The starting design was a nanobody that sat with all three of its CDR loops against a patch of strands and loops on its target, a DUF1801 domain-containing protein from the Terrabacteria group. Every structure and outcome described here was computed, and none was measured.

Target sequence: MAGGKPAVTPEHILTGHTPEIVDLANQLRGLVRAAAAELAETAYPVWHAIGYRHPAAGYVCGIFPYADHLKVYFEHGRFLPDPAGVLEGDGQQTRYVRIQDEDELAAKAPALADLVTAGIGFKN

Starting nanobody: QVQLQESGGGLVQPGGSLRLSCAASGSISSLDARGWYRQVPGKERELVATISFNGYTNFADSARGRFTISRGNAKNTVYLQMNNLKPEDTAVYYCWSLRISSSSPSTWGQGTQVTVSS

Co-folded model of the target and the binder:
């Protein structure tokens, strides 16, 4: 039987990563959803990422798992307030927050939630 | 708007190599994914390779192990190195770009012909 192509899921994106990275990614997914419940979560297989879109604001951020860390990217991160200084990167407008373990996630979680909220409010 | 321009296509013998280039200009985002699709007349465009800004690559099974994709540092240029070419690789190769944040469809180049023939 020729079947339809199954939808790519966040779990598919995380396949092949260590249990530690999967656990961190799932904690980050919870953090993003708790910061803004209206965000739609979608797998982005071309980027190997889990992305978040707001119905009015569009794309807000994405979780990009790596072998031993994760990055949460904000396309317009250069323009977001970052009083805690957690944004990194040298792109023309993109910035990211790096998360390597649970201690770093805990330390950066309030700033990440604020960045998600600010990203929703960013007009583009 | 991003604009894409291909170069490097041509005629090559089986077993040979070609390097395709795709220069991007205009409204470029560092989050853009880039890549190559190809089309044989009468068939749909098919994926060859993609590269995301974060270095993640994806290859069609027919290309895996023979083709590599890379991004130039100082220019918004993406390269497709095609080695051990086979007659079945004959197609028009299209440079491709997709913005993660965009609700707009993919952006395509004009295409460059690759012909593998003895």
């Amino acid at each position: 039987m020729a079947g339809g192509k199954p939808a790519v899921t966040p779990e598919h994106i995380l396949t092949g990563h260590t249990p530690e990275i999967v656990d961190l990614a799932n904690q980050l997914r919870g953090l993003v959803r708790a910061a803004a419940a209206e965000l739609a979560e979608t797998a982005y297989p071309v980027w190997h990422a889990i992305g978040y879109r707001h119905p009015a604001a569009g794309y807000v951020c994405g979780i990009f798992p790596y072998a031993d860390h994760l990055k949460v990217y904000f396309e317009h991160g250069r323009f977001l307030p970052d009083p805690a200084g957690v944004l990194e990167g040298d792109g023309q407008q993109t910035r990211y927050v790096r998360i390597q373990d649970e201690d770093e996630l805990a330390a950066k979680a309030p700033a990440l939630a604020d960045l998600v909220t600010a990203g929703i409010g960013f007009k583009n | 708007q991003v604009q894409l321009q291909e170069s490097g296509g041509g005629l090559v013998q089986p077993g040979g190599s070609l390097r395709l280039s795709c220069a991007a200009s205009g409204s470029i985002s560092s989050l853009d994914a880039r890549g190559w699709y190809r089309q044989v007349p009468g068939k749909e465009r098919e994926l060859v390779a993609t590269i995301s800004f974060n270095g993640y690559t994806n290859f069609a099974d027919s290309a895996r192990g023979r083709f590599t994709i890379s991004r130039g540092n100082a220019k918004n240029t993406v390269y497709l190195q095609m080695n051990n070419l086979k007659p079945e690789d004959t197609a028009v190769y299209y440079c491709w770009s997709l913005r993660i944040s965009s609700s707009s469809p993919s952006t395509w180049g004009q295409g460059t012909q690759v012909t593998v023939s003895s």

Residues are numbered sequentially along each chain, without an antibody numbering scheme. The nanobody's Leu31, Ala33, Ser52, Phe53, Leu98 and Ile100 gathered around the target's Trp47. Nearby, its Trp96 lay against target Val46 and its Tyr56 against target His48. Binder serines supplied hydrogen bonds, Ser29 and Ser101 to target Glu75 and Ser30 to target Thr94. Each mutant was made from the best design so far, the current lead, and compared with it.

The first mutant, N54T in CDR2, was predicted to bind more tightly than the starting design and became the current lead. Asn54 had only grazed the target's Trp47, Phe64 and Tyr66, whereas threonine packed against target Phe64 and Tyr73. Its methyl group probably suited these aromatic rings better than a polar amide did. The gain came even though binder Leu31 lost its contact with target Tyr73, and binder Ser101 its contact with target Tyr59.

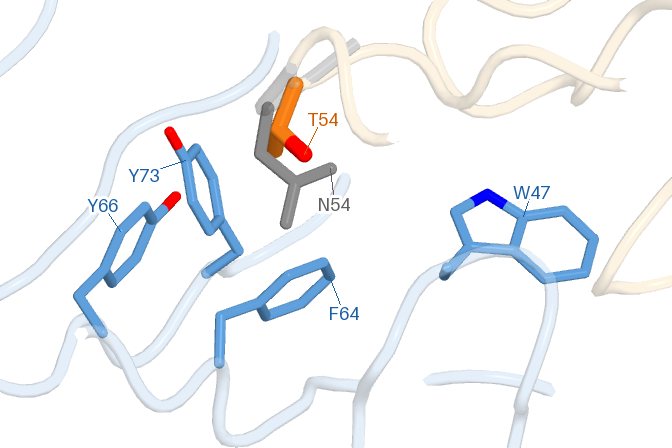
N54T, with the old side chain in gray, the new one in orange, and target Trp47, Phe64, Tyr66 and Tyr73 in blue. Throughout, dashed lines are the polar contacts of just the one model drawn; a bond that most other predictions lack is treated as absent in the text.

F53S scored about level with the current lead and was not kept. The CDR2 phenylalanine had rested on the target's Trp47, Phe64 and Tyr73, while serine scarcely reached Phe64. New hydrogen bonds from CDR1 may have offset the lost packing: the backbones of Gly26 and Ile28 bonded to target Gln92, and Ser29 to target Glu75.

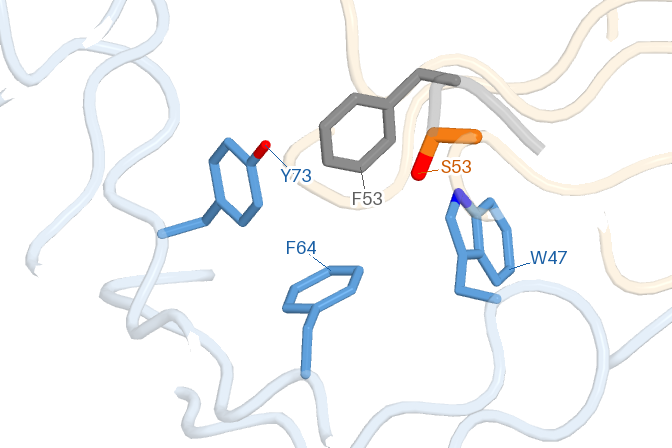
F53S beside target Trp47, Phe64 and Tyr73.

T54D+L98Y came out far behind in the prediction. In the current lead, Thr54 lay against target Phe64 and Tyr73, and Leu98 of CDR3 against target Trp47. The mutant could not be placed reliably on the target, so its contacts were unknown. A charge beside aromatic rings or extra bulk beside the tryptophan could each have been costly.

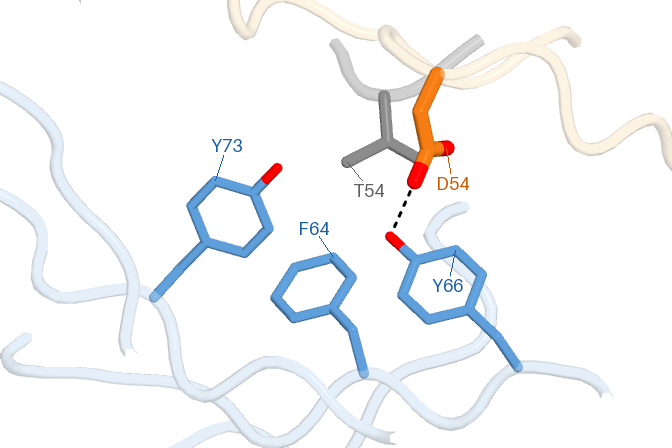
T54D with target Phe64, Tyr66 and Tyr73.

S30D, in CDR1, was predicted to stabilize the complex and was carried forward. Ser30 had made only glancing contact with target Thr94 in the current lead. Aspartate settled against the target's Gly91, Gln92 and Thr94, forming hydrogen bonds to the backbone of Gln92, Gln93 and Thr94 and to the Thr94 side chain. A carboxylate can accept bonds from backbone NH groups and a hydroxyl at once, which likely explained its fit to this loop.

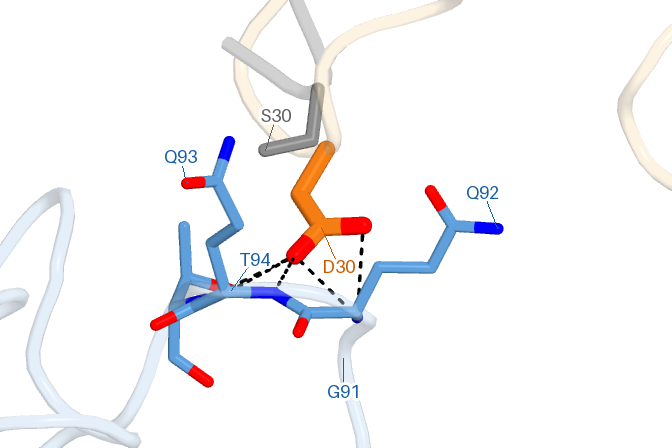
S30D at target Gly91, Gln92, Gln93 and Thr94.

N58Y was predicted to bind far worse, and the current lead stood. Asn58 of CDR2 had brushed target Pro45 and Val46, but the tyrosine found no lasting partner in this mutant. Elsewhere, binder Phe53 came away from target Trp47 and Phe64. Binder Leu31 and Thr54 gained packing on target Tyr73 and Tyr66, respectively, and binder Arg99 formed a salt bridge with target Glu75. In this setting, the larger residue seemed to rearrange the interface at a net cost.

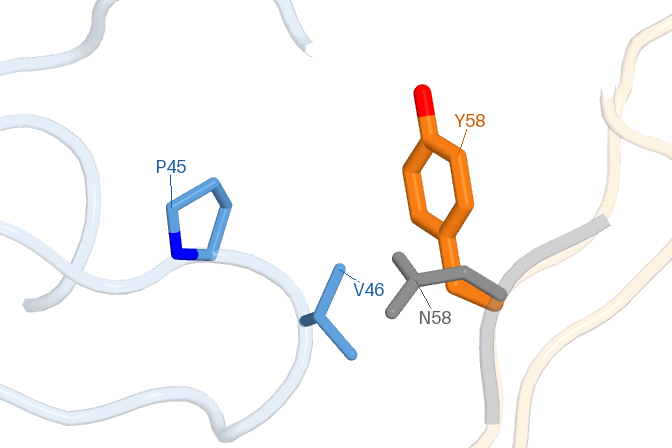
N58Y near target Pro45 and Val46.

The CDR2 mutant S52A scored above the current lead and took its place. Serine and alanine both packed against target Trp47, so the contacts alone did not explain the gain. Removing a hydroxyl may have lowered the cost of shedding water beside the indole ring.

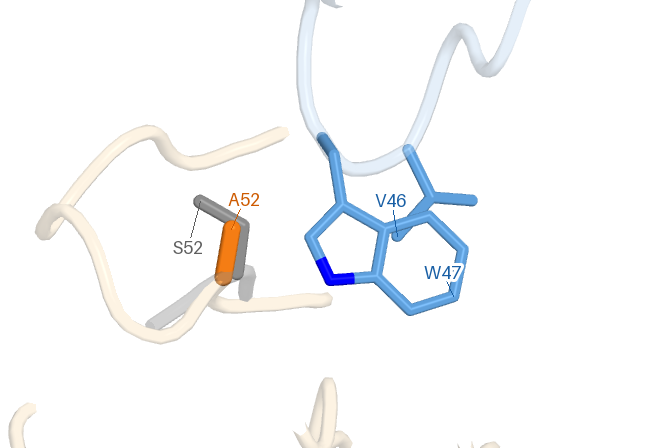
S52A alongside target Val46 and Trp47.

Y56N+I100D was predicted to bind much more weakly. It removed both the CDR2 ring that lay on target His48 and the CDR3 hydrocarbon side chain that lay among target Tyr44, Trp47 and Tyr59. No dependable model of the complex emerged. A carboxylate among those aromatic residues was a plausible liability, although the two replacements could not be judged separately.

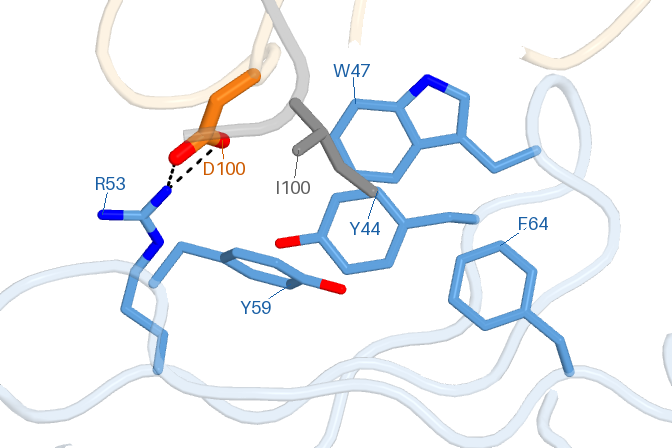
I100D with target Tyr44, Trp47, Arg53, Tyr59 and Phe64.

R99Y+I100S, at adjacent CDR3 positions, scored below the current lead. Arg99 had only skimmed target Trp47, while Ile100 had packed against target Tyr44, Trp47 and Tyr59, and neither new residue held a consistent contact. Binder Ala33 also left target Trp47, and binder Ser101 lost its hydrogen bond to target Glu75, although binder Thr50 and Trp96 gained packing on target Val46. Loss of the isoleucine was a likely contributor, but this pair did not isolate it.

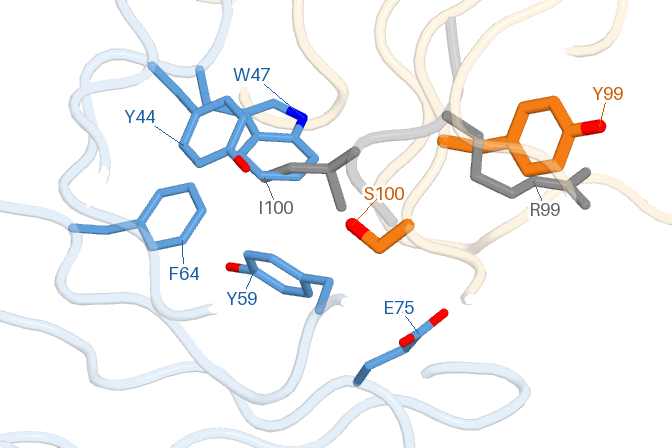
R99Y+I100S with target Tyr44, Trp47, Tyr59, Phe64 and Glu75.

The single replacement I100K was predicted to destabilize the complex greatly. Lysine kept the isoleucine's packing on target Tyr44, Trp47 and Tyr59, and made a hydrogen bond to Tyr59 and a backbone hydrogen bond to target Arg53. However, binder Asp30 lost its packing on target Thr94 and its bond to that residue's backbone, and binder Ser101 lost its bond to target Glu75. These losses, perhaps with the cost of partly burying a charge, appeared to outweigh the local contacts.

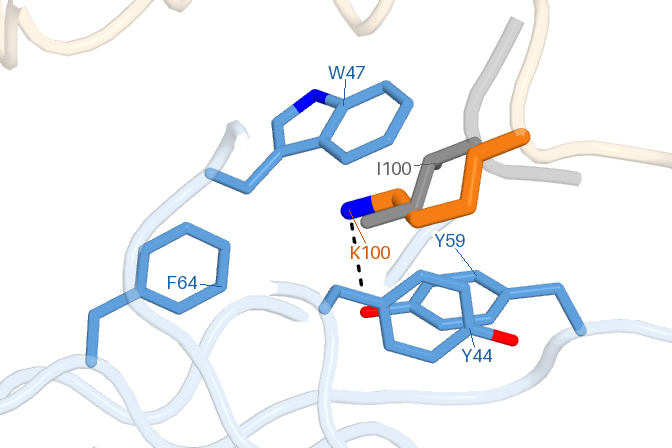
I100K among target Tyr44, Trp47, Tyr59 and Phe64.

Y56L scored far below the current lead. Leucine still lay against target His48, as tyrosine had, and binder Leu98 gained a contact with target Val46, so the contacts gave no clear reason for the drop. A flat aromatic ring may have matched the histidine in a way that a branched aliphatic group could not.

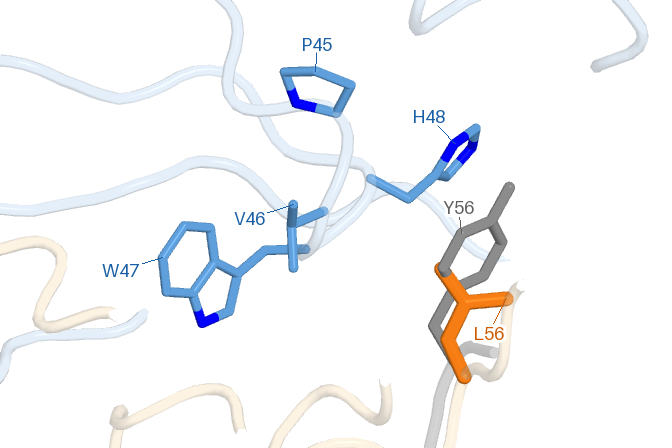
Y56L beside target Pro45, Val46, Trp47 and His48.

With A33I+F53W, the nanobody was predicted to bind far worse, and its position on the target became uncertain. Ala33 of CDR1 and Phe53 of CDR2 had both touched target Trp47, with Phe53 also reaching target Phe64 and Tyr73. Both replacements added volume where the surfaces already met, so crowding by either or both was a reasonable inference.

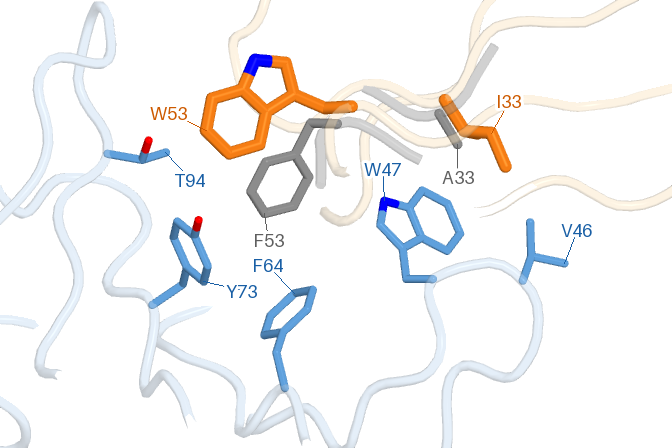
A33I+F53W with target Val46, Trp47, Phe64, Tyr73 and Thr94.

Y56H came out behind in the prediction, and Tyr56 stayed. Histidine preserved the contact with target His48, and the setback was smaller than with leucine. This order suggested that a ring was useful here, and that tyrosine's larger surface or its hydroxyl offered something more.

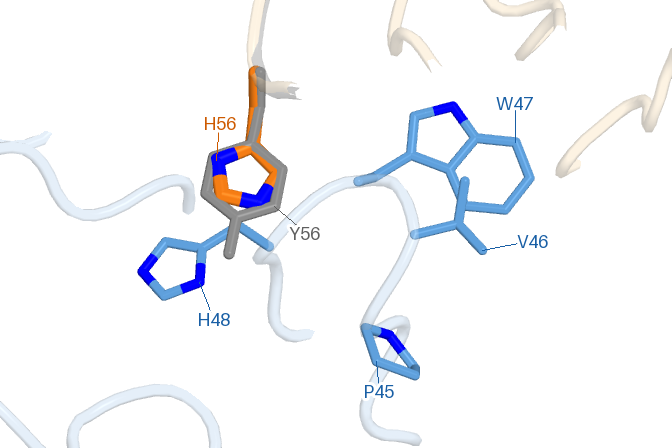
Y56H beside target Pro45, Val46, Trp47 and His48.

D30K was predicted to bind much more weakly than the current lead. The aspartate's hydrogen bonds to target Gln92, Gln93 and Thr94 disappeared along with its packing, and lysine formed no stable contact in their place. Neighboring binder Leu31 also lost touch with target Thr94. An ammonium group donates hydrogen bonds but cannot accept them, so it was probably mismatched with a loop presenting donors.

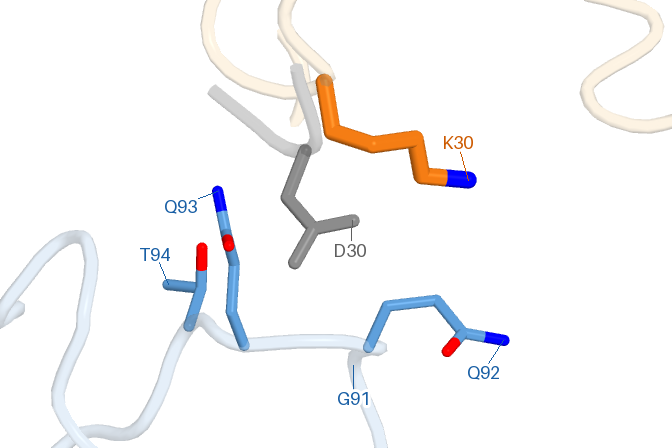
D30K at target Gly91, Gln92, Gln93 and Thr94.

N58Y+L98G came out ahead in the prediction and became the current lead. This time Tyr58 packed against target Pro45 and Val46, which asparagine had hardly reached, while Gly98 gave up most of leucine's contact with target Trp47. Binder Thr50 and Trp96 gained packing on target Val46, binder Leu31 exchanged target Glu75 for Tyr73, and binder Thr54 left target Phe64. Removing the leucine may have let the nanobody settle so that the tyrosine fitted. Neither replacement could take sole credit, and S52A had also been added since N58Y was tried alone.

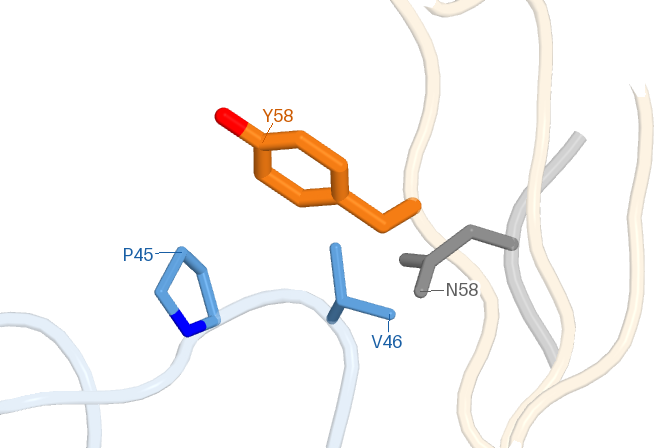
The N58Y replacement with target Pro45 and Val46.

G98I was predicted to bind worse, so glycine was retained. Isoleucine restored packing on target Trp47, binder Asp32 gained a backbone hydrogen bond to the same residue, and binder Thr54 returned to target Phe64. However, binder Trp96 lost both target Val46 and Trp47, and binder Leu31 moved from target Tyr73 back to Glu75. With Tyr58 present, bulk at position 98 seemed to win its own contact at the expense of its neighbors'.

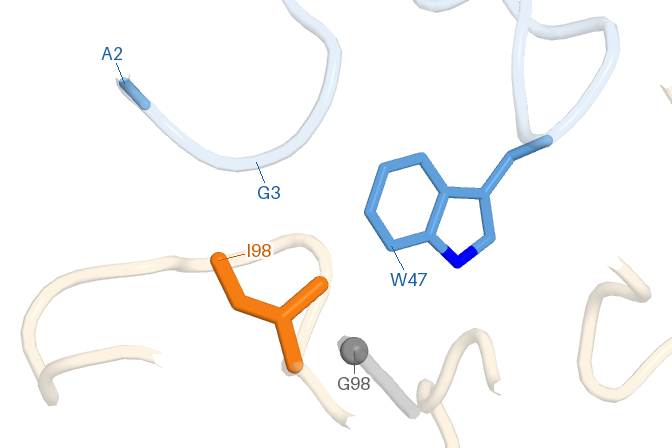
G98I with target Ala2, Gly3 and Trp47.

The best design overall carried S30D+S52A+N54T+N58Y+L98G. It was predicted to bind far better than the starting nanobody, and its interface was modelled with confidence.

Final nanobody: QVQLQESGGGLVQPGGSLRLSCAASGSISDLDARGWYRQVPGKERELVATIAFTGYTYFADSARGRFTISRGNAKNTVYLQMNNLKPEDTAVYYCWSGRISSSSPSTWGQGTQVTVSS

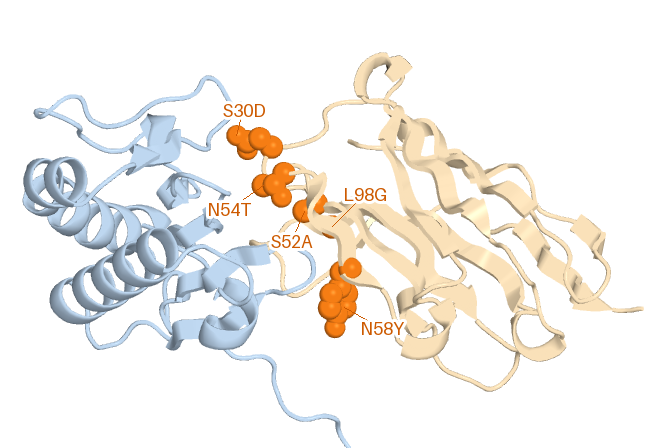
The final complex, with the target in pale blue, the binder in pale orange and the side chains that differ from the start as orange spheres.

Taken together, the predictions favored a binder that enclosed the target's Val46 and Trp47 in a nonpolar surface without crowding them. On the binder, this meant alanines at 33 and 52, Trp96 against both residues, and a backbone hydrogen bond from Leu31. They also favored hydrophobic Ile100 among target Tyr44, Trp47 and Tyr59, tyrosine at 56 against target His48, and threonine at 54 beside the target's aromatic patch, where it finally rested on Tyr66. Binder Phe53 covered target Phe64 and Tyr73, although serine scored about as well when tried. The preferred polar anchor was a hydrogen bond acceptor, aspartate, at binder position 30 facing target Thr94, while binder Arg99 and Ser101 engaged target Glu75 in the final model.

The predictions disfavored lysine at binder positions 30 and 100, leucine or histidine at 56, and the paired replacements that enlarged 33 and 53 or brought aspartate or serine to 100, or aspartate to 54. Tyrosine at 58, against target Pro45 and Val46, was favored in the company of Ala52 and Gly98 and strongly disfavored with Ser52 and Leu98, so its predicted value depended on the residues that accompanied it.